Student: The target is a pyridoxamine 5'-phosphate oxidase family protein from Eubacteriales.

Target sequence: MYLLLNTSYKDNMELNYNVAMEEIFNQLGSKKIMVLATSFEDRVTARNMSCIMMNQKVYFQTDRNFLKSLQMIENPNVALCVDNIQMEGVAKIIGNADDAPEFCELYKKSFRASYDAYTHLINQIIIEVEPTFITLWKYADGHMPFRDFVDCKQNKAYREMYDISK

Starting minibinder: MSEKDKELEAKAKELIEELAKVGGDPEVKHDASEDAVQILDMLYSGEKVSKARVEAAVEAAKQLIKENQS

Computed backbone of the complex, before any changes:
């Protein structure tokens, strides 16, 4: 029996990578609440995070001793999800508030209550997620779902194309 | 802010204060309180807050409070 998984790459329509990335980050805007999934040794956990988007990367803060932080230190591969956007990326600690003044300025403007409560606590760290692969779900003519894919490692973007007339 | 928005603000602040009083895992407390903090941030930015988001925040706080009232 032939498995049809992933054979459609050769049939996909090529998209302009920069345009596809701009569409995604225009939709995300400068701030967004996203679900972050982290994992280590078969344990997966997920929660809402208050995210700042800068330079086509995603930033948030957390406590260095939290399980999510320990998971990201051991396995930096993460997922972020909101609306019709599914993002895979690589997380890294970029420092604390004193090391990231641009993040703090935007976070304070965007998430003032969270900024006031947490940003300068002694264990607080700032995480940068660099996207590696993004899926954007779309609908043709109102009802037929399809996907745009963005491979950030290869700077390639493509649209799922398949014949639904059969 | 509307009168309903002021009521939501007060409720979110109350949830944060109640959650600070419970014992338990600091991360679980933080994540539960973050739902209420996110409601405040949405109100202050002028975003509409859905009934479902408010109900989720209240339910998460109630569950945590019950689990840690021993």
């Amino acid at each position: 029996m032939y498995l049809l998984l992933n054979t459609s790459y050769k049939d996909n329509m090529e998209l302009n990578y920069n345009v596809a990335m701009e569409e995604i980050f225009n939709q995300l805007g400068s701030k967004k609440i996203m679900v972050l999934a982290t994992s280590f040794e078969d344990r997966v956990t997920a929660r809402n995070m208050s995210c700042i988007m800068m330079n086509q990367k995603v930033y948030f803060q957390t406590d260095r001793n939290f399980l999510k932080s320990l998971q990201m230190i051991e396995n930096p591969n993460v997922a972020l999800c909101v609306d019709n956007i599914q993002m895979e990326g690589v997380a890294k600690i970029i420092g604390n508030a004193d090391d990231a003044p641009e993040f703090c300025e935007l976070y304070k403007k965007s998430f003032r209550a969270s900024y006031d409560a947490y940003t300068h606590l002694i264990n607080q760290i700032i995480i940068e997620v660099e996207p590696t692969f993004i899926t954007l779900w779309k609908y043709a003519d109102g009802h037929m779902p399809f996907r745009d894919f963005v491979d950030c490692k290869q700077n390639k973007a493509y649209r799922e194309m398949y014949d639904i007339s059969k | 802010m509307s009168e309903k928005d002021k009521e939501l603000e007060a409720k979110a602040k109350e949830l944060i204060e109640e959650l600070a009083k419970v014992g338990g895992d600091p991360e679980v407390k933080h994540d539960a309180s973050e739902d209420a903090v996110q409601i405040l941030d949405m109100l202050y930015s002028g975003e509409k807050v859905s009934k479902a988001r408010v109900e989720a925040a209240v339910e998460a706080a109630k569950q945590l409070i019950k689990e840690n009232q021993s």

Tutor: All structures and binding outcomes here are computed, not measured.

Student: Is mutating the binder with D31N and E47K harmful or helpful?

Tutor: Very harmful, the prediction says. Binder D31 forms a salt bridge with target K68, and binder E47 grazes target K31. The variant has no reliable pose, so its contacts are unknown. Removing two negative charges near lysines, and making one positive, plausibly spoils the attraction. The starting design remains the parent, the best so far.

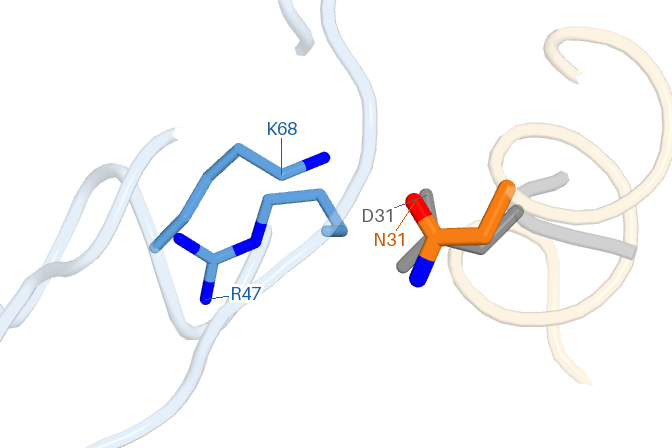
Binder D31N is shown with target R47 and K68, with the old side chain gray, the new one orange and target residues blue. Here and below, any dashes link polar atoms that lie close in one sampled model; only those that persist from model to model count as bonds in the text.

Student: How does the E34L and Q38E variant stack up against the parent?

Tutor: Far behind in predicted binding, with no dependable placement. In the parent, E34 hydrogen bonds to target S50 and Q38 rests against target I33. Leucine cannot make that bond, and glutamate puts a charge beside a greasy side chain. Either could be costly, and neither is kept.

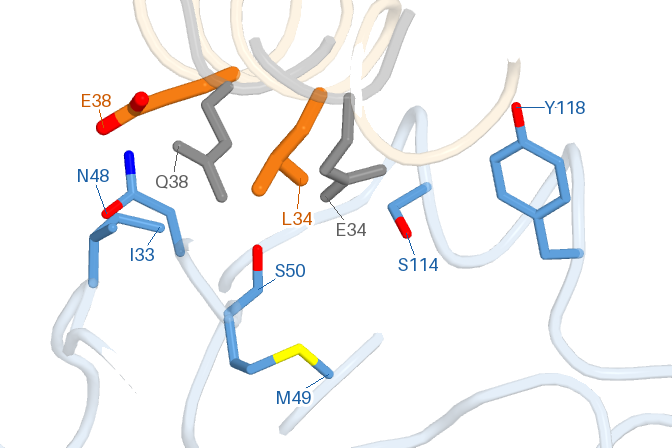
Binder Q38E and E34L are shown with target I33, N48, S50 and Y118.

Student: Is the interaction likely to be reinforced by E34Y and M42F?

Tutor: Yes, likely much reinforced. Y34 keeps a hydrogen bond to target S50 and adds packing against target N48. F42 lies against target I33, as methionine did, and the binder's unchanged Y44 now meets target A113. The rings may fill the surface better than the flexible chains they replace, though I cannot divide the credit. This variant becomes the parent.

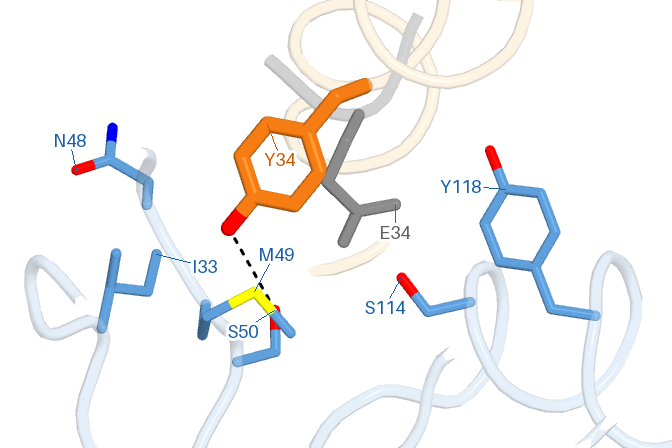
Binder E34Y is shown with target I33, N48, M49, S50, S114 and Y118.

Student: Do Y34K and L40F hurt or help?

Tutor: They hurt badly in the model, which finds no convincing pose. The parent's Y34 touches target N48 and S50, while its L40 sits against target A113. Lysine trades a ring for a flexible, charged chain, and phenylalanine may be too bulky against that alanine. The parent stays.

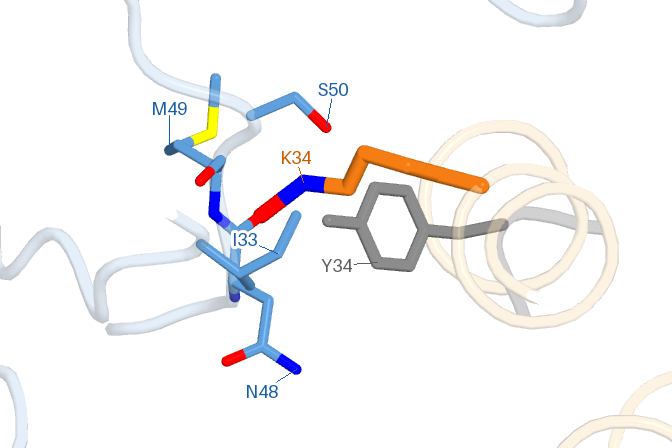
Binder Y34K is shown with target I33, N48, M49 and S50.

Student: Where does a variant with Q38M and D41L stand?

Tutor: Far behind the parent, by prediction, and without a trustworthy pose. The parent's Q38 contacts target I33 and hydrogen bonds to target S50. Its D41 packs against target F111 and A113, and hydrogen bonds to the backbone of R112, A113 and S114, plus the S114 side chain. Those residues lie at the start of a target helix, where exposed backbone NH groups typically welcome a carboxylate. Two nonpolar replacements cannot supply these bonds, which may explain the drop.

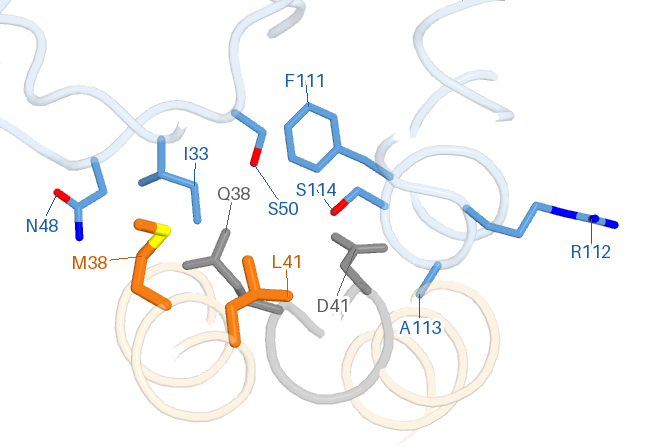
Binder D41L and Q38M, laid onto the parent's pose, are shown with target I33, S50 and F111 through S114.

Student: Are D35R and E55D likely to strengthen the interaction?

Tutor: Yes, the predicted gain is large. Yet neither position, 35 in the binder's second helix or 55 in its third, touches the target steadily before or after. The binder even loses Y34's packing on target N48 and Q38's hydrogen bond to target S50. The contacts do not explain this result. Both mutations carry forward into the new parent.

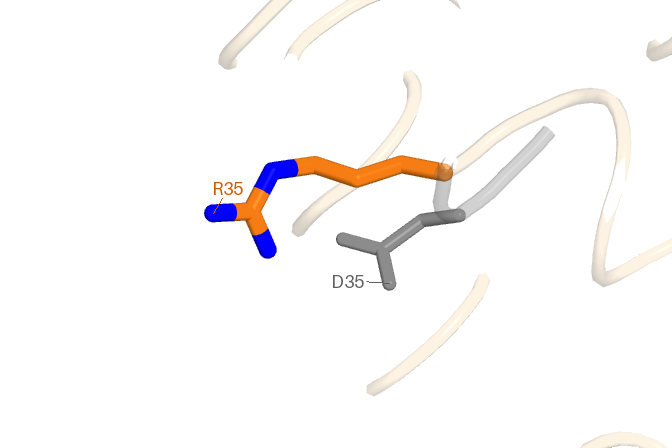
Binder D35R is shown, with no target residue close enough to draw.

Student: Are E27Q and Y34F harmful or helpful?

Tutor: Harmful, going by the prediction. Binder E27 packs against target F66 and L67 and hydrogen bonds to the L67 backbone. Q27 keeps that bond and the F66 contact, but loses the L67 packing and the negative charge. F34, lacking a hydroxyl, gives up tyrosine's bonds to the backbone and side chain of target S50 and leans on target Y118 instead. This pair alone cannot tell us which loss matters. The parent stays.

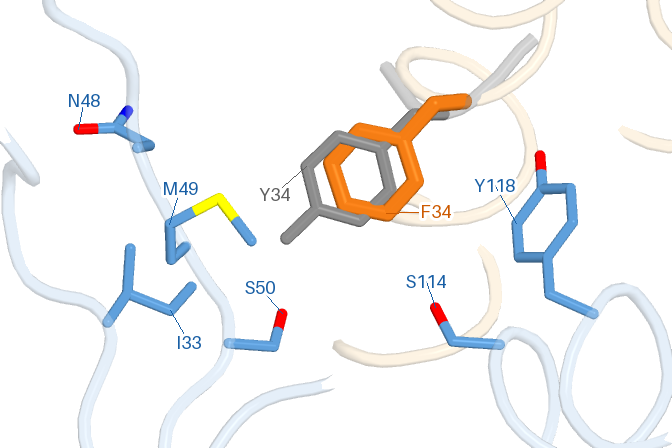
Binder Y34F is shown with target N48, S50, S114 and Y118.

Student: How does Y34F together with E67K compare with the parent?

Tutor: Roughly level in predicted binding, so the parent is retained. F34 again exchanges the bonds to target S50 for packing on target Y118, and binder position 67, in the third helix, has no steady contact with either side chain. Unless E67K hides a cost, the hydroxyl at 34 is dispensable. That points to E27Q as the likelier cause of the previous drop.

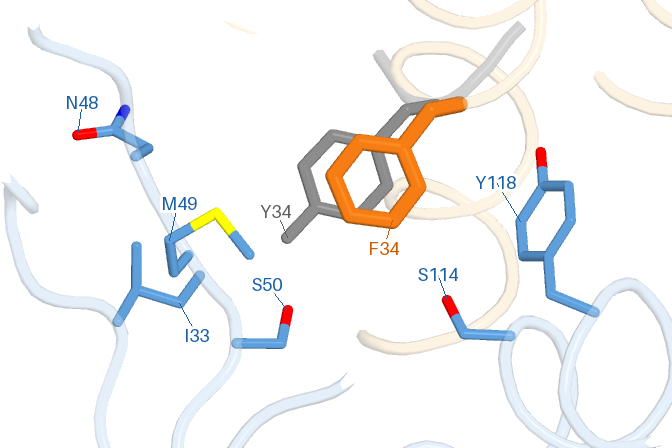
Binder Y34F is shown with target I33, M49, S50 and Y118.

Student: Would H30M and Y34Q reinforce the interaction?

Tutor: No, they would likely undermine it. M30 packs against target F66 and Y118, as histidine does. Q34 loses the bonds to target S50 and only brushes target Y118. Elsewhere, binder E27 gains a salt bridge to target K68 and binder Q38 a hydrogen bond to target S50, but these do not rescue the variant. I suspect the missing ring at 34, although H30M removes a ring too.

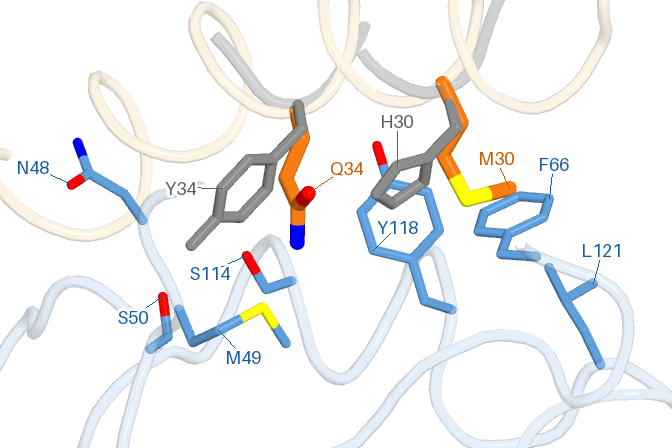
Binder Y34Q and H30M are shown with target S50, F66, S114 and Y118.

Student: Do E27S and Q38R do harm or good?

Tutor: Considerable harm is predicted, and no pose is dependable. Serine is probably too short to reproduce E27's contacts with target F66 and L67. The parent's Q38 only skims target I33 and S50, but a long, charged arginine may be hard to accommodate there. Neither mutation is kept.

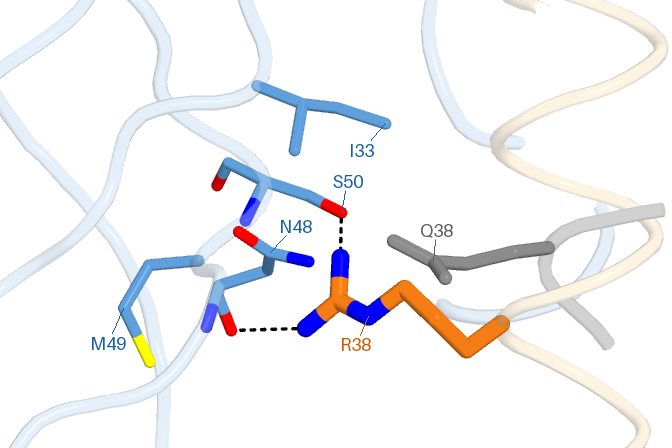
Binder Q38R is shown with target I33, N48, M49 and S50.

Student: How does Q38R paired with D41Y measure up?

Tutor: Far behind the parent in the prediction, again with no settled pose. Beyond replacing Q38's light contact with target I33 and S50, it puts a large ring where D41 nestles against target F111 through S114. Tyrosine is unlikely to reproduce that compact set of hydrogen bonds, though Q38R could also be responsible.

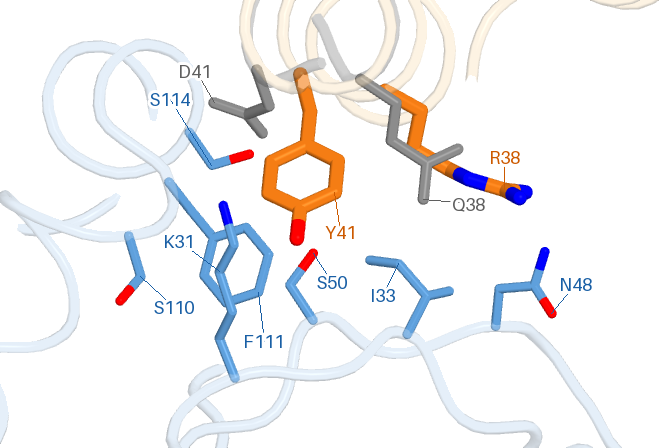
Binder D41Y and Q38R, laid onto the parent's pose, are shown with target I33, S50, F111 and S114.

Student: Is binding likely to be strengthened by H30Y and D41N?

Tutor: No, likely much weakened. Y30 still packs against target F66 and Y118. N41 keeps the hydrogen bonds to target R112, A113 and S114 and the contact with F111, but loses packing on A113 and S114, and the pose shifts. Similar bonds need not be equally favorable: a neutral amide may suit the start of a helix less than a charged aspartate does. The larger ring at 30 could also displace the binder. The parent stays.

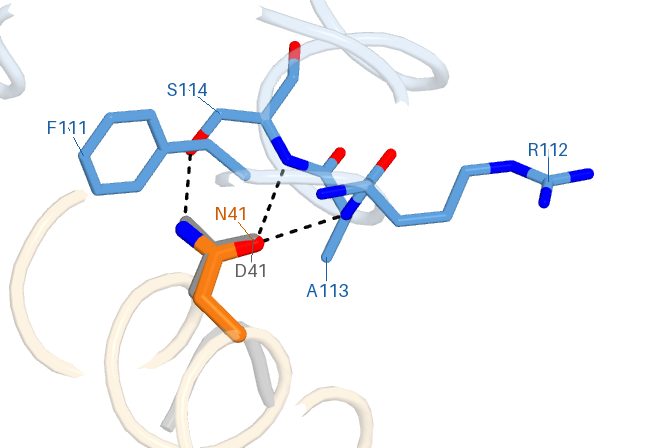
Binder D41N is shown with target F111, R112, A113 and S114.

Student: Are L40I and D41E harmful or helpful?

Tutor: Very harmful, as modelled, with no reliable placement. Glutamate keeps D41's charge, but its extra carbon may push the carboxylate out of register with the backbone of target R112 through S114. Isoleucine branches closer to the backbone than L40 and may fit target A113 less well. Even chemically conservative mutations can be costly in combination.

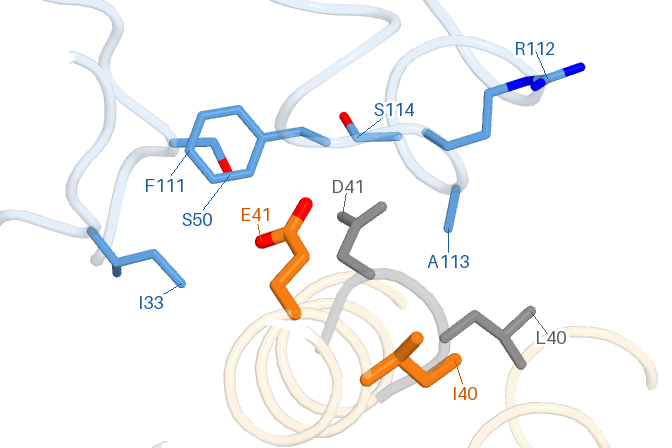
Binder D41E and L40I are shown with target F111, R112, A113 and S114.

Student: How does the H30Y and L40Y variant fare against the parent?

Tutor: Its predicted binding falls far behind, and its pose is uncertain. The parent's H30 lies against target F66 and Y118, and its L40 against target A113. Both replacements are larger, so crowding is plausible, but their separate effects are unknown.

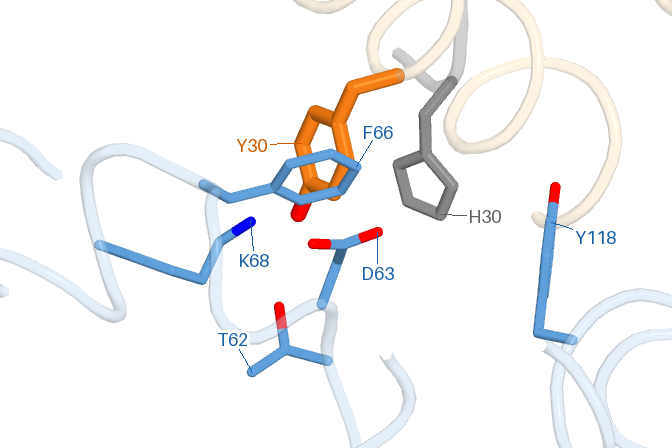
Binder H30Y, laid onto the parent's pose, is shown with target F66, K68 and Y118.

Student: Should we expect Q38P and E47K to reinforce the interaction?

Tutor: No, expect it to be severely undermined, with no credible pose. Q38 only lightly touches target I33 and S50, but it sits within the binder's contact helix, which proline tends to disrupt. E47, in the following loop, forms a salt bridge with target K31 in this parent, and lysine would bring like charges together. Both are set aside.

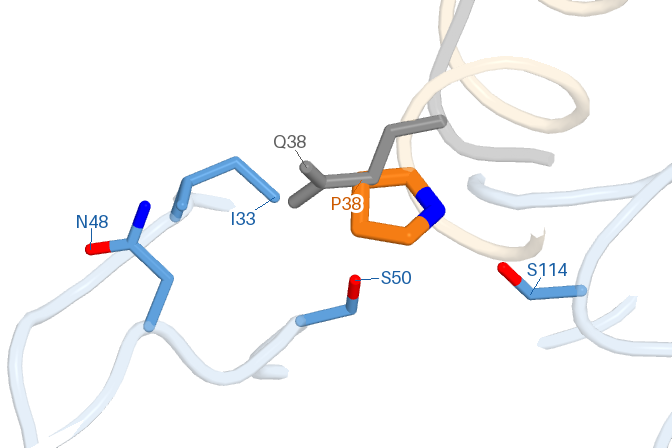
Binder Q38P, laid onto the parent's pose, is shown with target I33, N48, S50 and S114.

Student: Do H30I and S45Q hurt or help?

Tutor: They hurt greatly, according to the prediction, and leave the pose unresolved. Isoleucine replaces the flat ring that meets target F66 and Y118. The parent's small S45 hydrogen bonds to target K31 and the backbone of target S110, and glutamine may be too long for that arrangement. The parent stands.

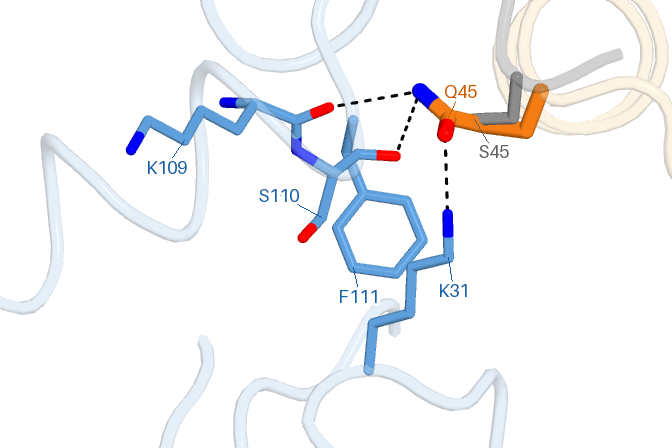
Binder S45Q is shown with target K31, K109, S110 and F111.

Student: Which design is best overall?

Tutor: The one carrying E34Y, M42F, D35R and E55D. Its predicted binding is far better than the starting design's, and its interface is modelled with confidence.

Final sequence: MSEKDKELEAKAKELIEELAKVGGDPEVKHDASYRAVQILDFLYSGEKVSKARVDAAVEAAKQLIKENQS

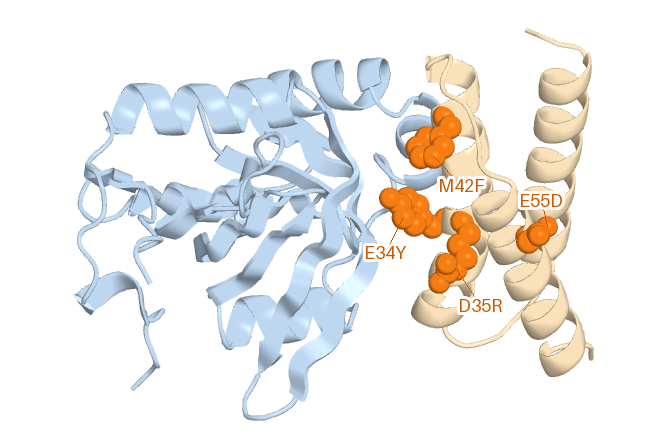
The final complex is shown with the target pale blue, the binder pale orange and the side chains that differ from the start as orange spheres.

Student: What does this target want from a binder?

Tutor: The predictions favor one main contact helix, with the caveat that every mutation came in a pair. At its center they favor binder D41, bonding to the backbone of target R112 through S114. Around it, binder V37, L40 and Y44 provide nonpolar packing on target A113, and binder F42 covers target I33.

At binder position 34 they favor an aromatic ring, either tyrosine bonding to target S50 or phenylalanine resting on target Y118. Toward one end, they favor binder E27 against target F66 and L67, and binder H30 against target F66 and Y118. Toward the other, they favor a small, polar S45 and an acidic E47 facing target K31. Binder R35 and D55 are favored together, for reasons the contacts do not reveal.

The predictions argue against changing the size or charge of binder D41, enlarging or reshaping L40, and replacing H30 or Q38, since every variant that does so falls behind. They also discourage losing the ring at 34, putting proline in the contact helix, and removing acidic side chains near target K31 and K68.